Interviewer: The target is a LisH domain-containing protein from Tritrichomonadida, possibly a single domain of it: MEFLTGFIQSTQQSVVDGAQELAEEKNIKQKIFNEAQEYAQLIANHIKNPDSKPPPEFPPLPLDTDNDLIEYYFVLDFLESIGLKFSPTIFRYETQRTNEFVDRAFIRDSLNLRSYDKTPLLVQLIEEIRKSQEK

The starting antibody Fv, with its heavy chain (HC) and light chain (LC) each numbered sequentially, is: VH: EVQLLESGGGLVQPGGSLRLSCAASGFTSGDKVLAWVRQAPGKGLEWVSLLRVDFDQKYYADSVKGRFTISRDNSKNTLFLQMNRLRVEDTAVYFCVRRSYIHGRSNFLWGRGTLVTVSS VL: DIQMTQSPSTLSASVGDRVTMTCRASQTINNELAWYQQKPGKAPKLLIYQASRLHSGIPSRFSGSGSGTEFTLTISSLQPDDVATYYCQQDVEPYTFGLGTKVEIK

A model of the two together, with the target as the first chain:
């Protein structure tokens, strides 16, 4: 009797803990989603009606060298690879590159990393650095 | 704009050899990939060989592996394709192709091609 | 190797028509696809890179779309100058090409 009661109670508490963790994750995601939607709405409204409230002004990011562009793609790939849904979009907007996406062929040809699979670029770079240190 | 000028094509018997050259006029430092692509008469495009410049990595199509060698002059303006043990099916126009990036914008520059005919 | 399948092999249309051709990869290539135009006796000319980016100097009636394994080249209003064979090329490495789509005027 006592073992079965303890087992049931322990199981119930584990479910409650899991449900609470999920609720907290959803709340954070919903808040971020709501903020990104508000920001996107400001952009859309200003495009349609230039007299409306403008979105925050962001100077264009100067990407003057190939290394600057490589850095940009590594950051963008990282934000996407860790599952952030809004940060890649906001990053593109704040840098005035709203139609940009990671050019893996450029990275392959510049750094000898793989373009043919979806392994994150930073993971590939760490792998290569560690191989070089073992030799 | 940089132009690519192929040379070294011609008529050769099966089993023979040819060396194709590709010279760039108006050199640019942004070149990352140099390649050879061929087109048999009335056919589509077929990749033959490529060289990744910064890493000296060379790749060959299975149909030419062991017979063809891609190389570059270390003075850096000439790409070569050494073609040995030529077969009738190697008959094609051979294009030199250069891939460059200017501020991350891809460009594939093609030469006008040189005809290689392998026939007895 | 990644095989590229183009369709249709031949496309006939009238001047002013919207024309669409497709390219399918045997495995995902993300957006690493280029489109070329080739006229008889000429070298291929780059139209689109990275699936959807218009190369400098190419008319805006050309557009590319798709990702993964399915890609489309569209000419919004066919012109006589657009009579050519069109090739897709996967850019993952090593390069492979589709067999081409020949575009003709009716």
């Amino acid at each position: 009797m006592e073992f079965l009661t303890g087992f049931i109670q322990s199981t119930q508490q584990s479910v409650v803990d899991g449900a609470q963790e999920l609720a907290e994750e959803k709340n954070i995601k919903q808040k971020i989603f709501n903020e990104a939607q508000e920001y996107a709405q400001l952009i859309a409204n200003h495009i349609k009606n230039p007299d409306s409230k403008p979105p925050p002004e962001f100077p264009p990011l100067p990407l003057d060298t190939d290394n600057d562009l490589i850095e940009y793609y590594f950051v963008l790939d990282f934000l996407e690879s860790i599952g952030l849904k809004f940060s890649p979009t906001i990053f593109r907007y704040e840098t005035q590159r709203t139609n940009e996406f990671v050019d893996r062929a450029f990275i392959r040809d510049s750094l000898n990393l793989r373009s043919y699979d979806k392994t994150p670029l930073l993971v590939q770079l760490i792998e290569e650095i560690r191989k070089s240190q073992e030799k | 704009e940089v132009q690519l000028l192929e040379s070294g094509g011609g008529l050769v018997q099966p089993g023979g050899s040819l060396r194709l050259s590709c010279a760039a006029s108006g050199f640019t430092s942004g070149d990352k990939v140099l390649a050879w692509v061929r087109q048999a008469p009335g056919k589509g495009l077929e990749w033959v060989s490529l060289l990744r410049v910064d890493f000296d990595q060379k790749y060959y199509a299975d149909s030419v592996k062991g017979r063809f060698t891609i190389s570059r002059d270390n003075s850096k303006n000439t790409l070569f394709l050494q073609m040995n043990r030529l077969r009738v099916e190697d008959t094609a126009v051979y294009f030199c192709v250069r891939r460059s990036y200017i501020h991350g914008r891809s460009n594939f520059l093609w030469g006008r091609g040189t005809l290689v005919t392998v026939s007895s | 190797d990644i095989q590229m399948t183009q369709s249709p092999s031949t496309l006939s249309a009238s001047v002013g028509d919207r024309v669409t051709m497709t390219c399918r990869a045997s495995q995902t290539i993300n957006n690493e696809l280029a489109w070329y135009q080739q006229k008889p006796g000429k070298a291929p000319k780059l139209l689109i890179y990275q699936a959807s980016r218009l190369h400098s100097g190419i008319p805006s009636r050309f557009s590319g779309s798709g990702s993964g394994t399915e890609f489309t080249l569209t000419i919004s209003s066919l012109q006589p100058d657009d009579v050519a064979t069109y090739y897709c090329q996967q850019d993952v490495e090593p390069y492979t090409f589709g067999l081409g789509t020949k575009v003709e005027i009716k």

Designer: Every structure and outcome here is a computed prediction, with no laboratory measurement behind it.

Interviewer: Would a mutant with HC G30S and LC D91Y bind less well than the starting design?

Designer: No, it is predicted to bind better, and it becomes the baseline. LC D91 forms a salt bridge with target R108. The tyrosine gives that up, but keeps the backbone hydrogen bond to R108 and rests against target A105. Meanwhile LC E32 takes over the pairing with R108, so the design appears to gain packing while still satisfying that charge. HC Y101 loses a hydrogen bond to the A105 backbone, and HC position 30 makes no lasting contact in either form.

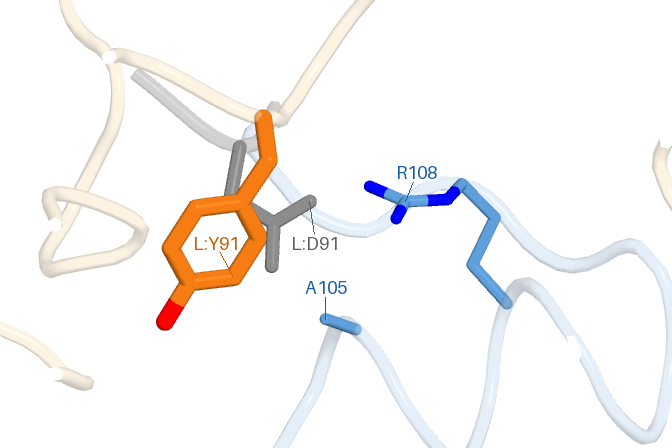
LC D91Y beside target A105 and R108, with the old side chain gray, the new one orange and target residues blue. Throughout, dashed lines are the polar contacts of just the one model drawn; the text goes by what most predictions agree on, which may be fewer bonds.

Interviewer: Would HC F108E be worth keeping for binding?

Designer: Not especially; predicted binding barely changes, so the baseline stays. Neither side chain at this CDR-H3 position steadily touches the target. Elsewhere, HC R105 gains a salt bridge with target E100, while HC K32 and LC E32 lose their packing against target D109 and A105, respectively. These shifts may cancel out.

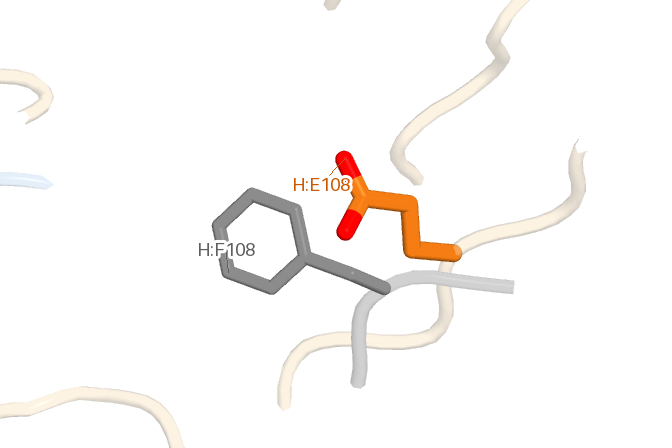
HC F108E, with no target residue near enough to be drawn.

Interviewer: What is the verdict on HC F55L with HC S106E?

Designer: Detrimental, in the prediction. HC F55 in CDR-H2 lies across target S110, L111 and N112, and the smaller leucine misses L111. HC S106 only grazes target D103, and glutamate puts a negative charge beside that acid. Lost packing and repulsion could both contribute.

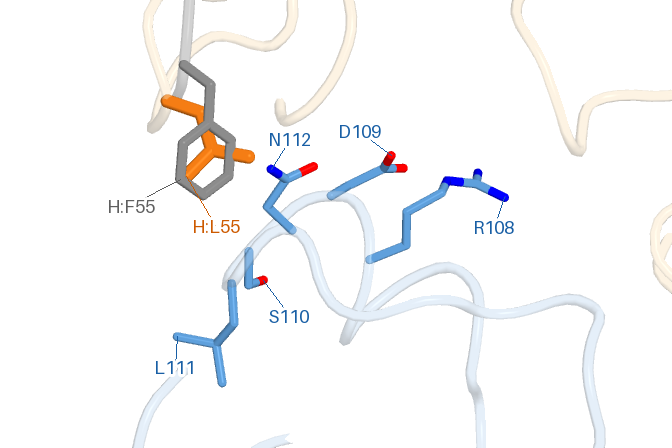
HC F55L beside the target stretch from R108 to N112.

Interviewer: Would HC K32L with HC Y101W bind less well than the baseline?

Designer: Yes, it is modelled to bind less well. HC Y101 leans on target F106, while tryptophan also reaches D66, L69 and Y73 and hydrogen bonds to D103. But the leucine, though it touches target F106 and D109, cannot make the salt bridge of HC K32 with target D66. That loss may outweigh the larger ring's extra contacts, although neither substitution is tested alone.

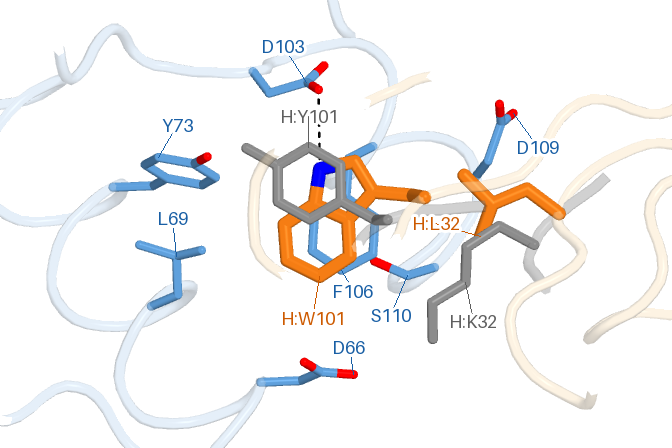
HC Y101W and HC K32L among target residues including D66, L69, Y73, D103, F106 and D109.

Interviewer: If LC Q50G were adopted, would it be worth keeping?

Designer: Not especially; computed binding is about the same, so it is left out. The glutamine in CDR-L2 rests against target D103, and glycine has no stable contact, which suggests the glutamine contributes little.

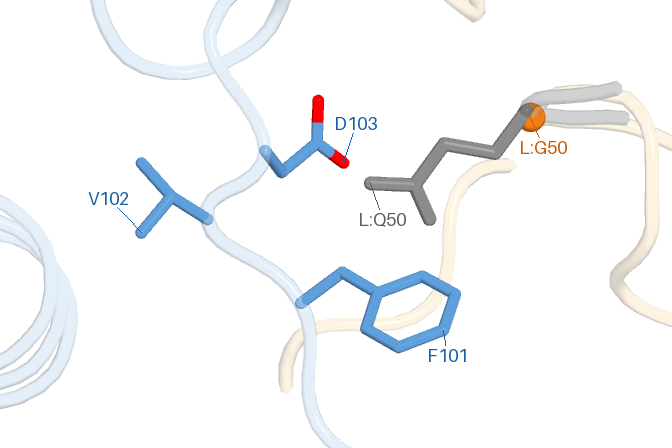
LC Q50G near target F101, V102 and D103.

Interviewer: Your verdict on HC S106K with LC E32D?

Designer: Detrimental to predicted binding. The lysine gains a salt bridge with target D103. However, LC E32 in CDR-L1 touches target A105, pairs with R108 and hydrogen bonds to S115, and aspartate does none of this, sitting near the like charge of D103 instead. It is one carbon shorter, so reach probably matters as well as charge.

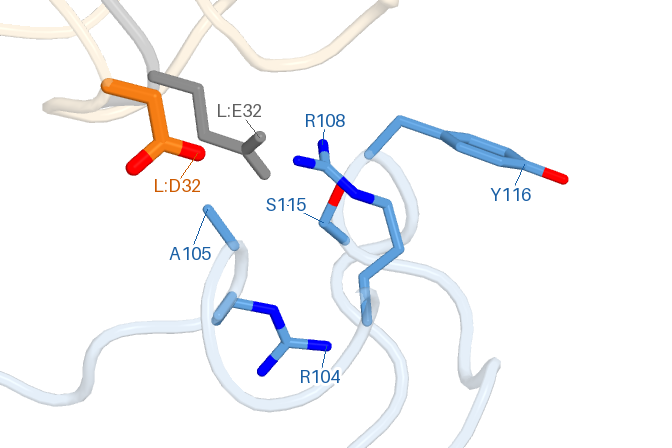
LC E32D with target R104, A105, R108, S115 and Y116.

Interviewer: Would LC E32Y alone bind less well than the baseline?

Designer: Yes, far less well by prediction. The mutant cannot be placed reliably on the target, so there are no new contacts to interpret. A bulky, neutral ring cannot reproduce the glutamate's salt bridge with target R108, which is a plausible cause.

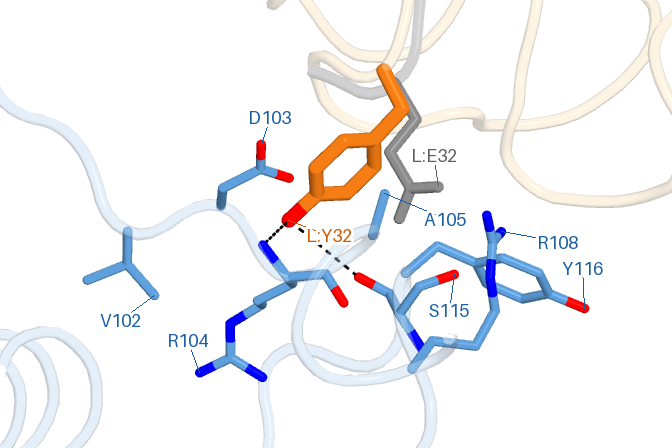
LC E32Y with nearby target residues including A105, R108 and S115.

Interviewer: Would HC Y101R, LC N30Q and LC E32D be worth adopting together?

Designer: No, predicted binding falls sharply, and no trustworthy arrangement of the complex emerges. In the baseline, HC Y101 meets target F106, LC N30 brushes target R104, S115 and Y116, and LC E32 pairs with target R108. Losing the ring and shortening the acid are both suspects, but their effects cannot be separated from each other or from LC N30Q.

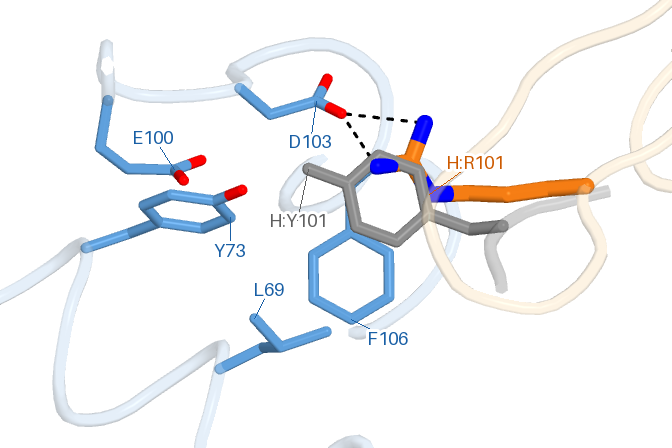
HC Y101R with target L69, Y73, E100, D103 and F106.

Interviewer: What is the verdict on LC Y91D, which restores the starting residue?

Designer: Detrimental, as modelled. Aspartate regains its salt bridge with target R108, but the ring's packing against target A105 goes. LC E32 also loses its bonds to target R108 and S115 and ends up near the acidic D103. Because HC S30 stays in place, this mutant isolates LC Y91 as useful, perhaps partly because it leaves R108 available to LC E32.

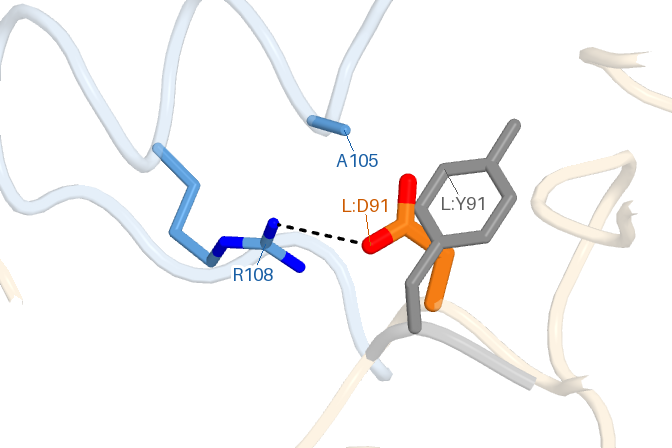
LC Y91D beside target A105 and R108.

Interviewer: Would HC F55M with LC R53Y bind less well than the baseline?

Designer: Yes, weaker binding is expected. Methionine touches target D109 and N112 but loses the phenylalanine's hold on S110 and L111. In CDR-L2, LC R53 hydrogen bonds to the target N99 backbone and pairs with E100, and tyrosine trades both for contact with F101. HC R52 also loses its hydrogen bond to the target R108 backbone. Either substitution could be responsible.

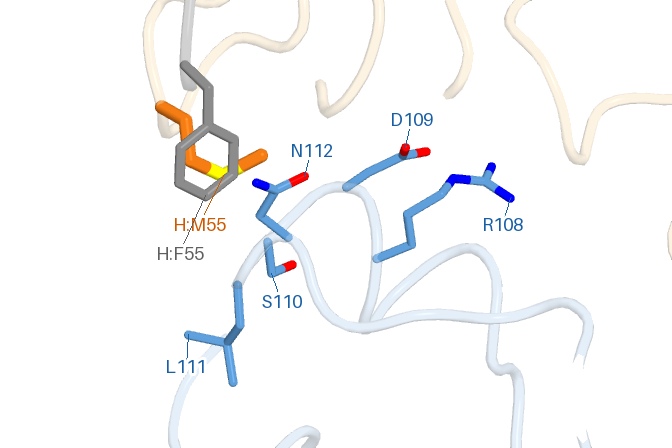
HC F55M beside target R108, D109, S110, L111 and N112.

Interviewer: If LC E32N and LC V92W were adopted, would they be worth keeping?

Designer: No, computed binding declines greatly. Tryptophan keeps the valine's backbone hydrogen bond to target R108 and its contact with Y116, and adds R104 and S115. Asparagine hydrogen bonds to target D103 but gives up the glutamate's contacts with A105, R108 and S115. Every mutant so far that replaces LC E32 fares worse, so that loss is the likelier cause.

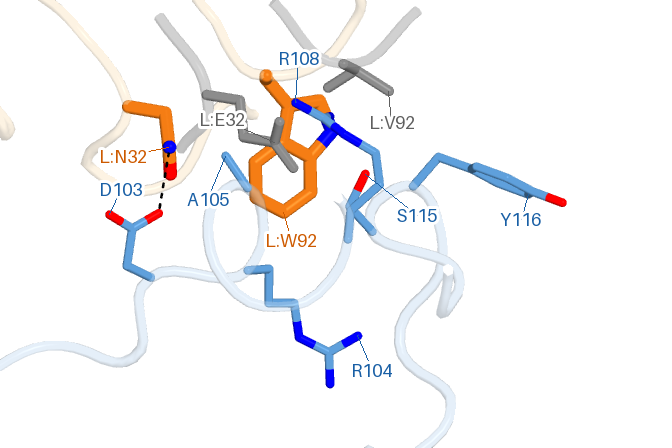
LC V92W and LC E32N with target D103, R104, A105, R108, S115 and Y116.

Interviewer: And the verdict on HC F55H?

Designer: Detrimental, the prediction says. Histidine still touches target L111 and N112 but no longer S110. This substitution stands alone, and it agrees with the leucine and methionine mutants: phenylalanine's broad, nonpolar ring seems to cover this stretch best.

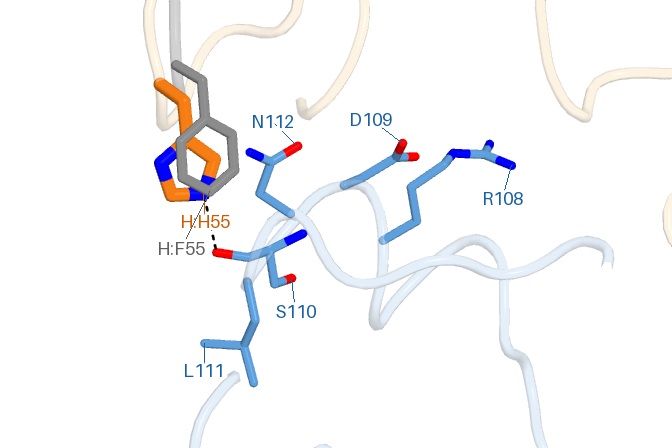
HC F55H against target residues R108 through N112.

Interviewer: Would a mutant with LC Q50Y, LC V92I and LC P94G bind less well than the baseline?

Designer: No, it is predicted to bind better, and all three enter the baseline. Where glutamine touches only target D103, LC Y50 lies against F101 and D103 and hydrogen bonds to the backbones of V102 and R104. LC I92 keeps the valine's contacts, and LC position 94 has no persistent contact before or after. LC R53 exchanges its salt bridge with target E100 for packing against F101. The tyrosine, offering both a ring and a hydroxyl, is a plausible source of the gain, but it is not tested alone.

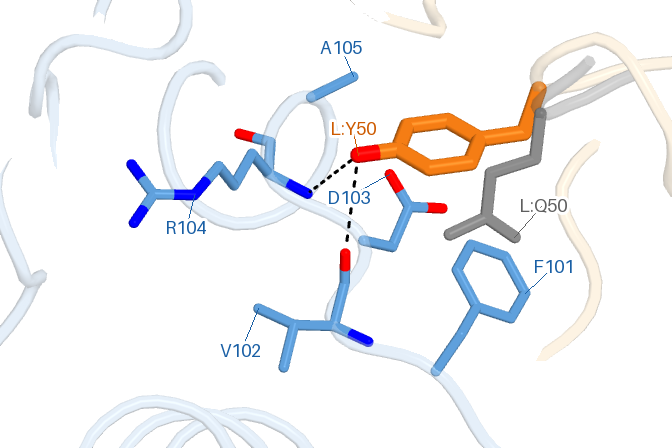
LC Q50Y beside the target stretch from F101 to A105.

Interviewer: Would HC S29F be worth keeping?

Designer: Yes, modelled binding improves, and this becomes the baseline. The serine in CDR-H1 has no steady partner, whereas phenylalanine reaches D64 and T65 in a target loop. Nearby, HC S30 gains a hydrogen bond to target D66, and HC K32 gains one to target S110. The wider interface apparently outweighs having HC D54 near the like charge of D66.

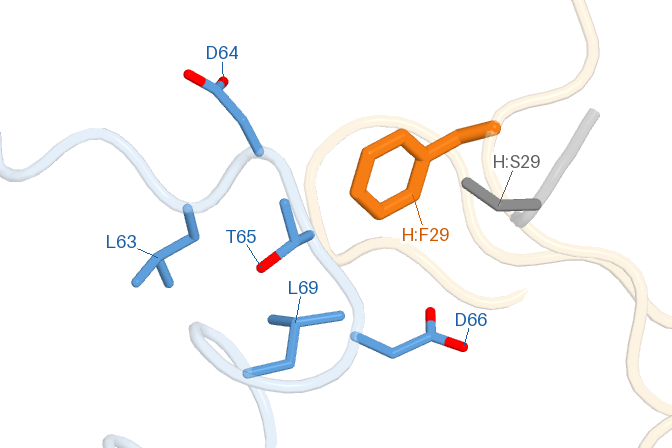
HC S29F, with the old binder laid onto the new pose, near target L63, D64, T65, D66 and L69.

Interviewer: What is the verdict on HC Y101L, LC T28S and LC Y49H?

Designer: Strongly detrimental in the prediction, with no dependable placement on the target. In the baseline, HC Y101 both packs against and hydrogen bonds to target D103 and F106, the framework residue LC Y49 rests on target F101, and LC T28 skims target Y116. Removing both tyrosines may undermine two patches at once, though the blame cannot be apportioned.

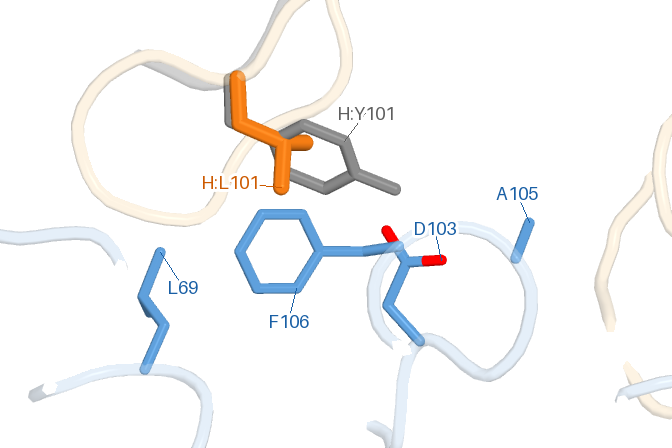
HC Y101L with target L69, D103, A105 and F106.

Interviewer: Would HC K32N bind less well than the baseline?

Designer: Yes, it is expected to bind far less well. The lysine forms a salt bridge with target D66, lies along F106 and D109, and hydrogen bonds to S110. The short, neutral asparagine keeps none of these, and HC S30 loses its bond to D66 too. New contacts from HC V33 and HC Y101 to target D109 do not compensate. This acidic patch seems to need a long, positive side chain.

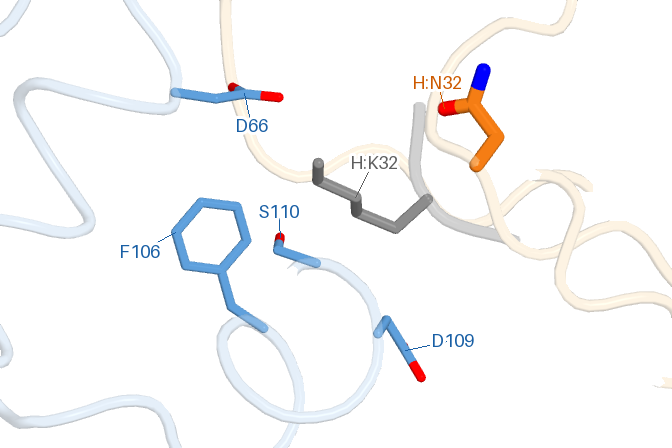
HC K32N with target D66, F106, D109 and S110.

Interviewer: If HC R99G, LC R53Y and LC I92K were adopted, would they be worth keeping?

Designer: No, predicted binding drops steeply. HC R99 in CDR-H3 sits near the like charge of target R108 but also pairs with D109, and glycine removes both interactions. LC Y53 keeps contact with target F101 but loses the hydrogen bond to the N99 backbone. LC K92 retains the isoleucine's contacts. The lost polar bonds may explain the decline, but no single substitution can be blamed.

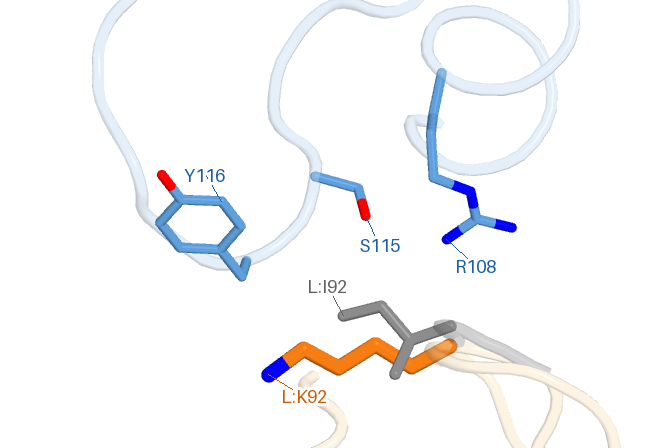
LC I92K beside target R108, S115 and Y116.

Interviewer: Which design comes out best overall?

Designer: The one carrying HC S29F and G30S with LC Q50Y, D91Y, V92I and P94G. It is predicted to bind far better than the start, with moderate confidence in its modelled interface. Its sequence is: VH: EVQLLESGGGLVQPGGSLRLSCAASGFTFSDKVLAWVRQAPGKGLEWVSLLRVDFDQKYYADSVKGRFTISRDNSKNTLFLQMNRLRVEDTAVYFCVRRSYIHGRSNFLWGRGTLVTVSS VL: DIQMTQSPSTLSASVGDRVTMTCRASQTINNELAWYQQKPGKAPKLLIYYASRLHSGIPSRFSGSGSGTEFTLTISSLQPDDVATYYCQQYIEGYTFGLGTKVEIK

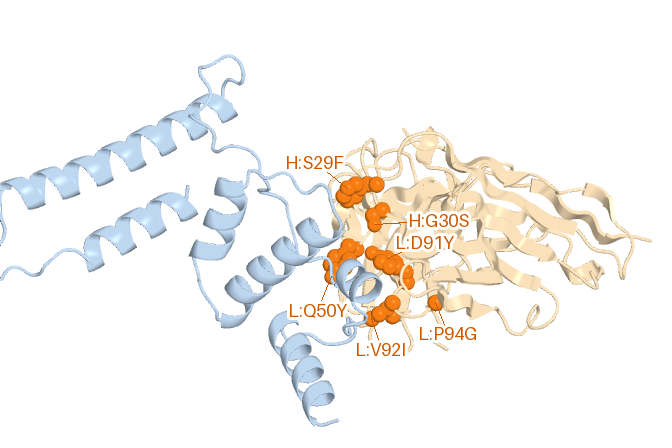
The whole final complex, with the target pale blue, the binder pale orange and side chains that differ from the start as orange spheres.

Interviewer: So what does this target want from a binder?

Designer: The predictions favor long, oppositely charged partners for its charged residues: lysine at HC 32 for target D66, and glutamate at LC 32 for target R108. Single substitutions at either position are very costly. HC R52 and HC R99 pair with target D109, though their individual worth is untested.

Around those charges, the predictions favor aromatic rings. The clearest cases are HC F29 on target D64 and T65, HC F55 across target D109 to N112, and LC Y91 on target A105. Evidence from combined substitutions also supports HC Y101 at target D103 and F106, LC Y49 and LC Y50 at target F101, and LC R53 at the target N99 backbone.

They disfavor shortening or neutralizing HC K32 or LC E32, replacing HC F55 with a smaller, more flexible or more polar side chain, and returning an acid to LC 91. Placing acids near target D103 also looks unwise. Finally, extra bulk is no assurance of better predicted binding: both tryptophan mutants gain contacts, yet each also loses a salt bridge and fares worse.